Side-chain changes in an antibody Fv against a Mytilus BACK domain-containing protein

Target sequence: MDIFQCAEKYGVAQLADQCKREIQDCLQRPFNYIEIFRYSKQIHLEYVYNTTLSIIATEFETVVKNKNFMSLTAEELTIFLQKADSILIDELTLFKTLDKWATAQCKLNDKSPSGEEKRQELGPLLFQVRIPLIPLQTFSDEVVGTGLLTNHEQLTLFKYYSGVKKSATSVCGFSLKPRRQKIEEGRWKSPKKRSYIANW

Starting Fv: VH: EVQLVESGGGLVQPGGSLRLSCAASGFTFRFNDMNWVRQAPGKGLEWVGQIKNRANRYTTHYAESVKGRFTISRDDSKNSLYLQMNSLKTEDTAVYYCARRHIFIRALDYWGQGTTVTVSS VL: DIVMTQTPLSLSVTPGQPASISCKSSQSLVDKDGHNFLNWVLQKPGQSPQRLIYEVSFRFSGVPDRFSGSGSGTDFTLKISRVEAEDVGVYYCMQTVDGPTFGQGTKLEIK

Computed backbone of the complex, before any changes:
Amino acid sequence: MDIFQCAEKYGVAQLADQCKREIQDCLQRPFNYIEIFRYSKQIHLEYVYNTTLSIIATEFETVVKNKNFMSLTAEELTIFLQKADSILIDELTLFKTLDKWATAQCKLNDKSPSGEEKRQELGPLLFQVRIPLIPLQTFSDEVVGTGLLTNHEQLTLFKYYSGVKKSATSVCGFSLKPRRQKIEEGRWKSPKKRSYIANW
Amino acid sequence: EVQLVESGGGLVQPGGSLRLSCAASGFTFRFNDMNWVRQAPGKGLEWVGQIKNRANRYTTHYAESVKGRFTISRDDSKNSLYLQMNSLKTEDTAVYYCARRHIFIRALDYWGQGTTVTVSS
Amino acid sequence: DIVMTQTPLSLSVTPGQPASISCKSSQSLVDKDGHNFLNWVLQKPGQSPQRLIYEVSFRFSGVPDRFSGSGSGTDFTLKISRVEAEDVGVYYCMQTVDGPTFGQGTKLEIK
Repeated sequence: MDIFQCAEKYGVAQLADQCKREIQDCLQRPFNYIEIFRYSKQIHLEYVYNTTLSIIATEFETVVKNKNFMSLTAEELTIFLQKADSILIDELTLFKTLDKWATAQCKLNDKSPSGEEKRQELGPLLFQVRIPLIPLQTFSDEVVGTGLLTNHEQLTLFKYYSGVKKSATSVCGFSLKPRRQKIEEGRWKSPKKRSYIANW
Repeated sequence: EVQLVESGGGLVQPGGSLRLSCAASGFTFRFNDMNWVRQAPGKGLEWVGQIKNRANRYTTHYAESVKGRFTISRDDSKNSLYLQMNSLKTEDTAVYYCARRHIFIRALDYWGQGTTVTVSS
Repeated sequence: DIVMTQTPLSLSVTPGQPASISCKSSQSLVDKDGHNFLNWVLQKPGQSPQRLIYEVSFRFSGVPDRFSGSGSGTDFTLKISRVEAEDVGVYYCMQTVDGPTFGQGTKLEIK
């Protein structure tokens, strides 16, 4: 029974708690993350929605292989990428994924996937890639040829790669900040004012 | 089939240390928060502590009776949960259960068979 | 910590008859969304604990429908409509609003 069949069969938000058991079994198939995200949003299962977003961030390399990934809207993809510090993905892989997604959007809109048309489909999403973190050789070999960057952006990034590393926070709107990954051992945050087990 | 199998129990003197392990199978271990629950001989159940899943950054929480003495850890690549017990007291004598929290339900849905820890002179 | 108090602590029942177990909490188990985080756990003789009911009234998969839970806030009840021999064991209520705590347990026996 898929998640839509379960919700329709019971037809009631309070019976959505009955569906929680079955939703966990669906997560054993990693390609269901997008479906669970959409369904939990539709029926307002807040803790399912938030938990699924957290899983999407740490399983993002699996999520991008999901056949439903290309059907994501720009809004949905923005929501996933807002977990930016928690996303466990290589920056080149993220860039290539957005290039593929933009190509798919162009095709859906009967447009040639030129660099300009792909850039238009991505809009602000392009700047979710932290391009300065991509090594110079890889940037030259695999990023420049996609046409997603303006000539000004490419020149400015090449200047950045050639210069002394500075304490700037971005290059042409592309962040220099490394993605954070929390180390398990409680160094994550300042703790102590309220001693309670949040979200048990 | 979900299975949780504890090991590492034994006899230890007060002030000693012991490390328990729990081997998990039949589910995607990294998605679940994991718990330790204990049961003293002839007594009821007592929650010991929890470690959150990877998505919730592996944070840990402990019952007041064990804070500072017990440490929960996990290795998702080995499907394993651990309990390091230090400065053991006679009142720590119990069967220790590994228990899985459901991903979306605030309940323990699967329990292991338990491993016995005896703290005695 | 939230104290969970069960009554009775022991219950002896003729097969086929109903059983009822009360659980009271020292504080409300209701969260901001109206959910009551009260669970029931069964430990059969010589076995590990096993899941029974979550969020007051929802049965886990495989739990017979003769088990039912009710209540809200601080007062909760587990009922077994017709006790069977396989139902013997110790029943624990468990809150999961905060760091989990269990009731003392109710031992169910067959007469």

The site on this BACK domain-containing protein combines a helical surface, including Lys20, Gln24, Leu27, Ile55 and Glu59, with a loop region ending in Trp200. Binder residues carry H: (heavy chain) or L: (light chain) and are numbered sequentially along each chain; target residues have no prefix. Every structure and outcome here is computed rather than measured. Each variant is made from the running best, initially the starting Fv, and compared with it.

Problem: H:Ile105, in CDR-H3, rests against Lys20 and Arg21. What is the net effect of tyrosine in its place?

Solution: A net loss in predicted binding, so the change is dropped. The variant cannot be placed reliably, leaving no contacts to explain why.

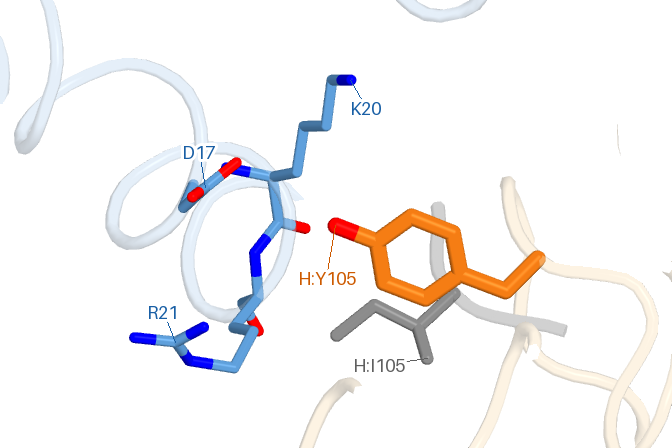
Tyrosine (orange) in place of H:Ile105 (gray), with target residues Asp17, Lys20 and Arg21 (blue). The close-ups each come from a single predicted structure, whose polar contacts are dashed; a bond that most other predictions lack is treated as absent in the text.

Problem: H:Arg30, in CDR-H1, forms a salt bridge with Glu59. How does tyrosine in its place look for binding?

Solution: Poor; predicted binding deteriorates, and the docking is uncertain. Neutral tyrosine probably cannot make up for the lost charge pairing.

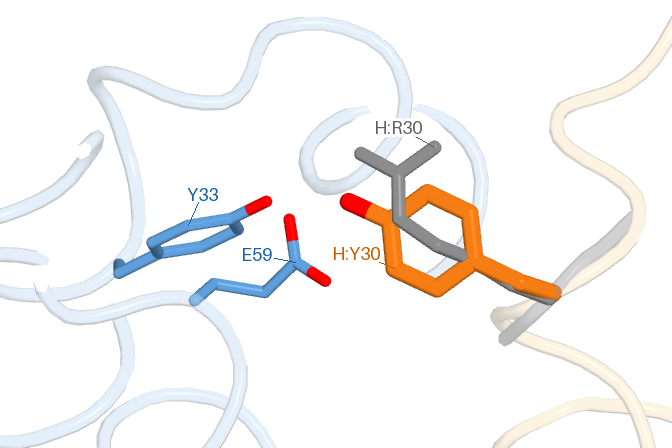
Tyrosine in place of H:Arg30, overlaid on the earlier pose with Tyr33 and Glu59.

Problem: A variant has lysine in place of H:Thr59 and glutamine in place of both H:Ile105 and L:Glu55. H:Thr59 (CDR-H2) has no lasting contact, H:Ile105 meets Lys20 and Arg21, and L:Glu55 (CDR-L2) pairs with Lys20 near the like-charged Asp17. Does the binder hold on any differently?

Solution: Yes, it is predicted to lose hold, with no dependable pose. Removing the Lys20 salt bridge may contribute, but the changes cannot be separated.

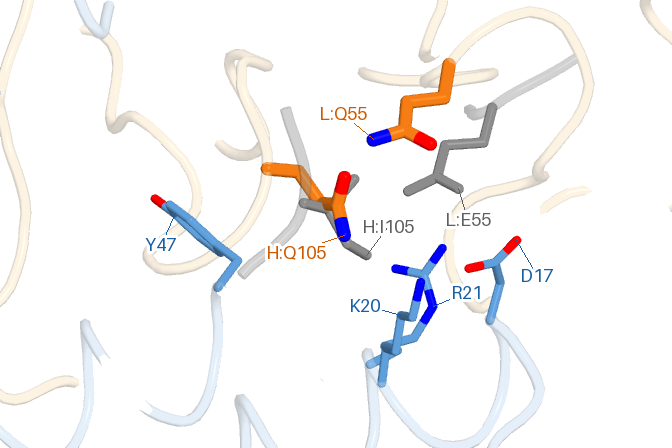
Glutamine in place of H:Ile105 and L:Glu55, with Asp17, Lys20, Arg21 and Tyr47.

Problem: H:Arg54 (CDR-H2) forms a salt bridge with Glu59 and hydrogen-bonds to the Thr58 backbone. H:Arg100 (CDR-H3) grazes Gln24, and L:Phe60 (CDR-L2) grazes Arg21. With tyrosine in place of H:Arg54 and L:Phe60, and leucine in place of H:Arg100, would binding suffer?

Solution: Yes, modelled binding would suffer, and no clear arrangement emerges. H:Arg54 has the most contacts to lose, making it a plausible but unproven cause.

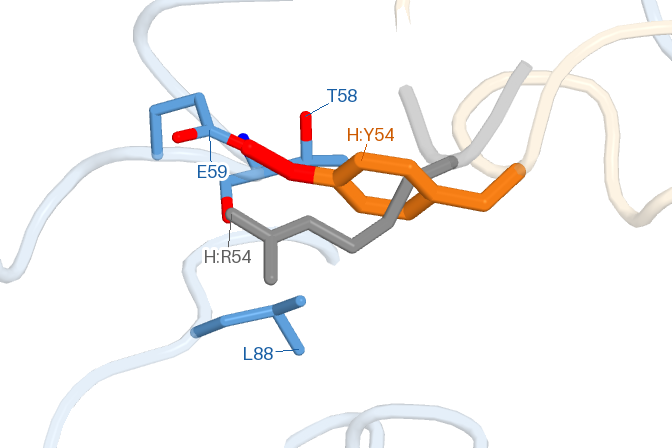
Tyrosine in place of H:Arg54, with Thr58, Glu59 and Leu88.

Problem: H:Phe31, in CDR-H1, lies against Leu27, Tyr33, Ile55 and Glu59. What is the net effect of aspartate in its place?

Solution: A net loss in computed binding, without a trustworthy pose. A small acid probably suits neither this largely hydrophobic patch nor the negative Glu59.

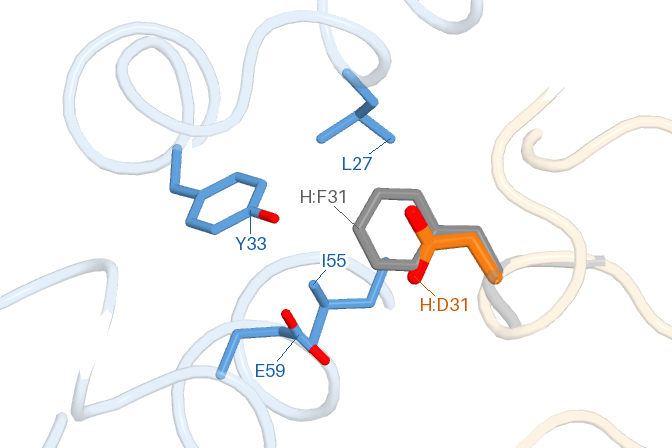
Aspartate in place of H:Phe31, overlaid on the earlier pose with Leu27, Tyr33, Ile55 and Glu59.

Problem: In CDR-H2, H:Arg54 engages Thr58 and Glu59, H:Arg57 leans on Trp188, and H:Tyr58 brushes Glu184. How do threonine, lysine and asparagine in their respective places look for binding?

Solution: Poor; binding is expected to deteriorate, and the placement is unclear. Threonine cannot keep the Glu59 salt bridge, though the other changes may matter too.

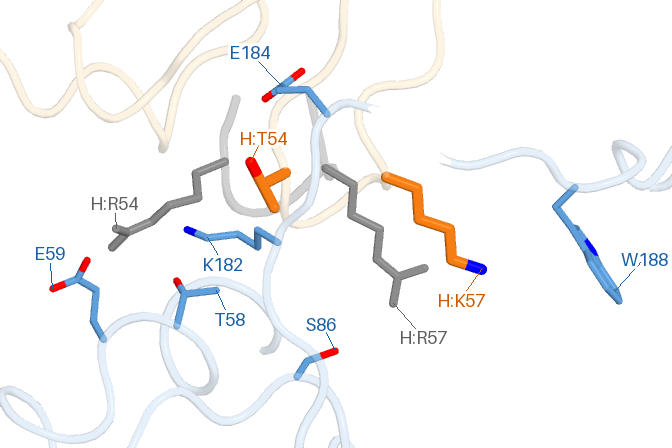
Lysine in place of H:Arg57 and threonine in place of H:Arg54, with Thr58, Glu59, Ser86, Lys182, Glu184 and Trp188.

Problem: H:Ile103, in CDR-H3, touches Gln24 and Leu27, and its backbone hydrogen-bonds to Gln24. With histidine in its place, does the binder hold on any differently?

Solution: Yes, it loses hold in the prediction, which leaves its position unresolved. A polar ring may fit beside Leu27 less well than an aliphatic side chain.

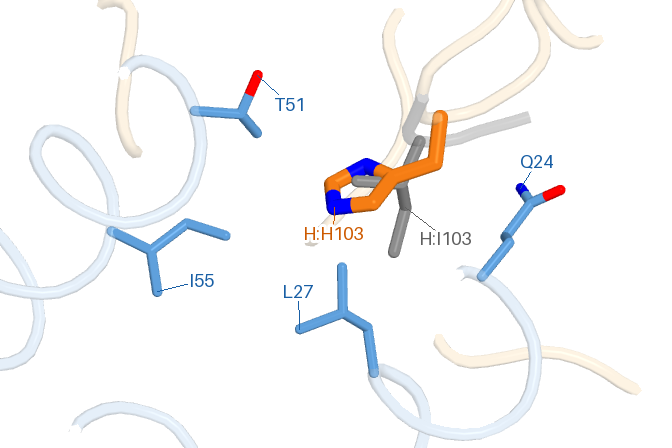
Histidine in place of H:Ile103, with Gln24, Leu27, Thr51 and Ile55.

Problem: H:Phe27 (CDR-H1) skims Gln28, and H:Thr59 has no regular partner. H:Arg101 (CDR-H3) lies against Trp200 and hydrogen-bonds to its backbone. With tyrosine in place of H:Phe27 and H:Thr59, and tryptophan in place of H:Arg101, would binding suffer?

Solution: Yes, predicted binding would suffer, with no reliable docking. Losing arginine's hold on Trp200 is one possible reason, untested on its own.

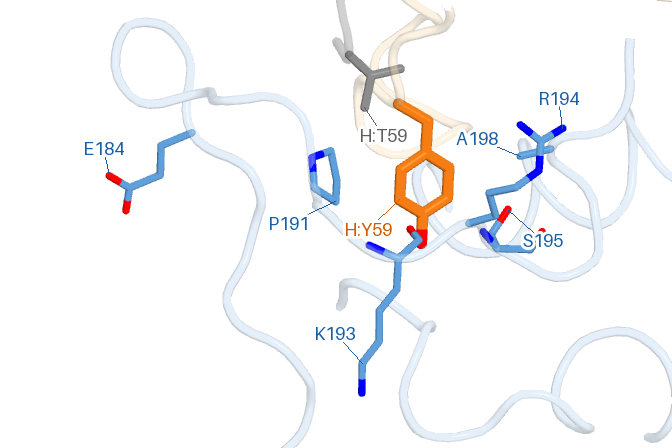
Tyrosine in place of H:Thr59, with Glu184, Pro191, Lys193, Arg194, Ser195 and Ala198.

Problem: What is the net effect of lysine in place of H:Phe31, the ring against Leu27, Tyr33, Ile55 and Glu59?

Solution: A net loss in modelled binding, and the pose is doubtful. Both charges fare worse here, suggesting that the patch prefers a hydrophobic partner.

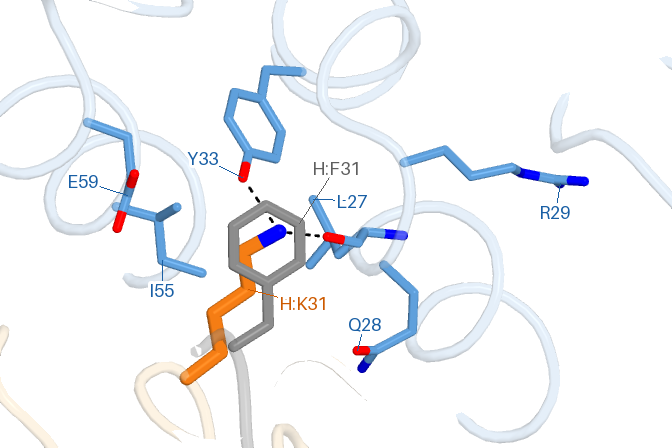
Lysine in place of H:Phe31, with Leu27, Gln28, Arg29, Tyr33, Ile55 and Glu59.

Problem: H:Arg54 bonds to Glu59 and the Thr58 backbone. How does serine in its place look, with nothing else changed?

Solution: Poor; computed binding deteriorates, with no settled placement. Serine, like tyrosine and threonine, lacks the positive charge that Glu59 seems to favor. The starting Fv is still the running best.

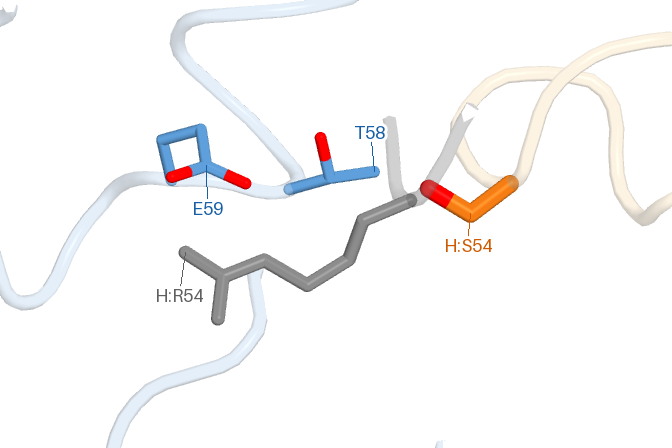
Serine in place of H:Arg54, with Thr58 and Glu59.

Problem: H:Leu108, in CDR-H3, sits against Trp200. With glutamate in its place, does the binder hold on any differently?

Solution: Yes, it is predicted to hold on better and becomes the running best. H:Glu108 has no persistent target contact. The binder shifts, and L:Tyr54 gains a hydrogen bond to Arg21, while H:Trp47 and H:His61 leave Ile197 and L:Thr96 eases off Trp200. Any benefit seems indirect; these contacts do not clearly explain it.

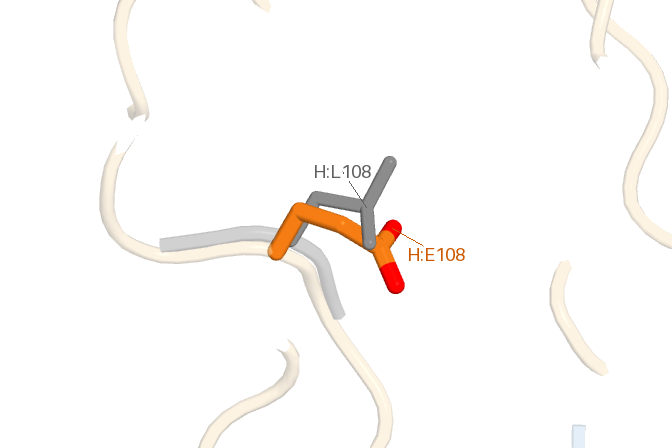
Glutamate in place of H:Leu108, with the earlier binder overlaid on the variant's pose and no target residue near enough to draw.

Problem: L:His35, in CDR-L1, makes no consistent contact. With phenylalanine in its place, would binding suffer?

Solution: Yes, predicted binding would suffer, so histidine stays. The new ring only brushes Arg21. As the binder moves, H:His102 loses its hydrogen bond and packing with Gln24, and L:Tyr54 its bond to Arg21, which may account for the decline.

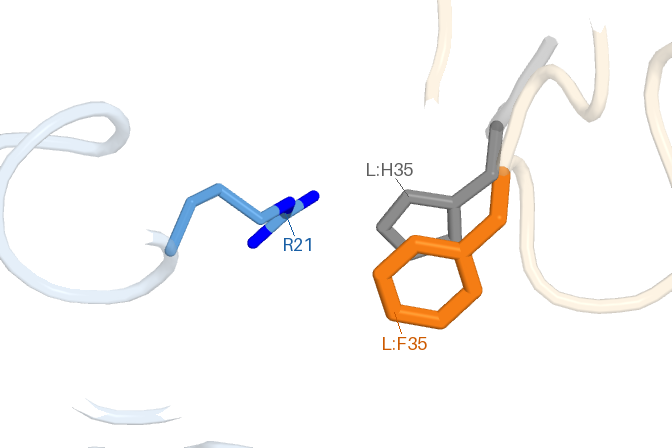
Phenylalanine in place of L:His35 beside Arg21, with the earlier binder overlaid on the variant's pose.

Problem: In the running best, H:Ile105 rests against Lys20. What is the net effect of tryptophan in its place?

Solution: A net gain in predicted binding, and the change is kept. H:Trp105 reaches Lys20, Ile23, Tyr47 and Val48. In the shifted pose, H:Phe104 meets Ile36, L:Asp33 meets Glu46 and L:His35 meets Phe4, while some contacts with Leu27 and Gln24 disappear. The broad indole probably covers more hydrophobic surface. Tyrosine fares worse in the starting Fv, so ring shape or the H:Glu108 background may matter.

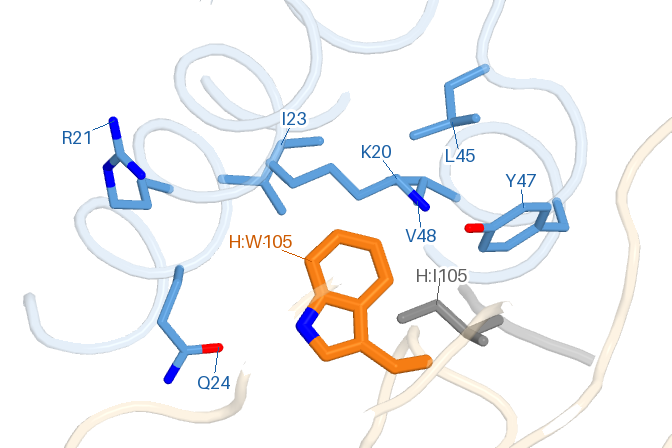
Tryptophan in place of H:Ile105, with Lys20, Arg21, Ile23, Gln24, Leu45, Tyr47 and Val48.

Problem: H:His102 (CDR-H3) hydrogen-bonds to Gln24, H:Glu108 has no stable partner, and L:Thr96 (CDR-L3) grazes Trp200. How do alanine, leucine and valine in their respective places look for binding?

Solution: Promising: modelled binding improves, and all three changes are kept. H:Leu108 and L:Val96 press against Trp200, while H:Ala102 just reaches Gln24. The pose moves, so H:Thr28 hydrogen-bonds to Gln28 and H:Phe31 trades Tyr33 for Leu27; H:His61 leaves Trp200 and H:Phe104 leaves Ile36. A more hydrophobic cradle for Trp200 may help, but no single change earns the credit, especially as glutamate outperforms leucine at H:108 in the starting Fv.

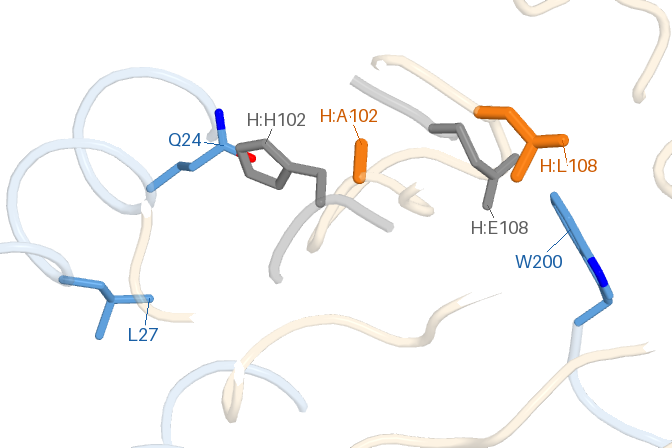
Alanine in place of H:His102 and leucine in place of H:Glu108, with Gln24, Leu27 and Trp200.

The overall best carries H:Ala102, H:Trp105 and L:Val96, with H:Leu108 restored, and is predicted to bind far better than the start.

Its sequence: VH: EVQLVESGGGLVQPGGSLRLSCAASGFTFRFNDMNWVRQAPGKGLEWVGQIKNRANRYTTHYAESVKGRFTISRDDSKNSLYLQMNSLKTEDTAVYYCARRAIFWRALDYWGQGTTVTVSS VL: DIVMTQTPLSLSVTPGQPASISCKSSQSLVDKDGHNFLNWVLQKPGQSPQRLIYEVSFRFSGVPDRFSGSGSGTDFTLKISRVEAEDVGVYYCMQVVDGPTFGQGTKLEIK

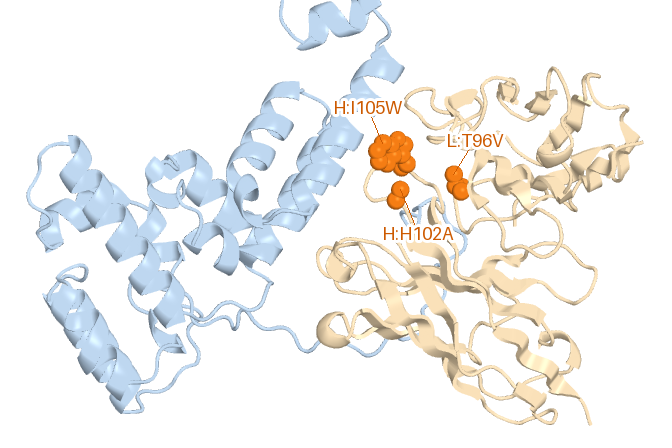
The final complex, with the target pale blue, the binder pale orange and side chains differing from the start as orange spheres.

On the helices, the predictions favor aromatic side chains: H:Phe31 against Leu27 and Ile55, and H:Trp105, which in the final model lies along Asp17, Lys20 and Arg21 and hydrogen-bonds to Asp17. H:Phe104, never varied, covers a patch including Ile23, Leu27 and Val48. Glu59 appears to want long, positive partners, supplied by H:Arg30 and H:Arg54. Around Trp200, the favored design combines H:Arg101 with hydrophobic side chains such as H:Trp47, H:Leu108 and L:Val96.

The predictions argue against either charge at H:31, neutral replacements for the arginines facing Glu59, histidine at H:103 and phenylalanine at L:35. They also caution against treating tyrosine and tryptophan as interchangeable at H:105.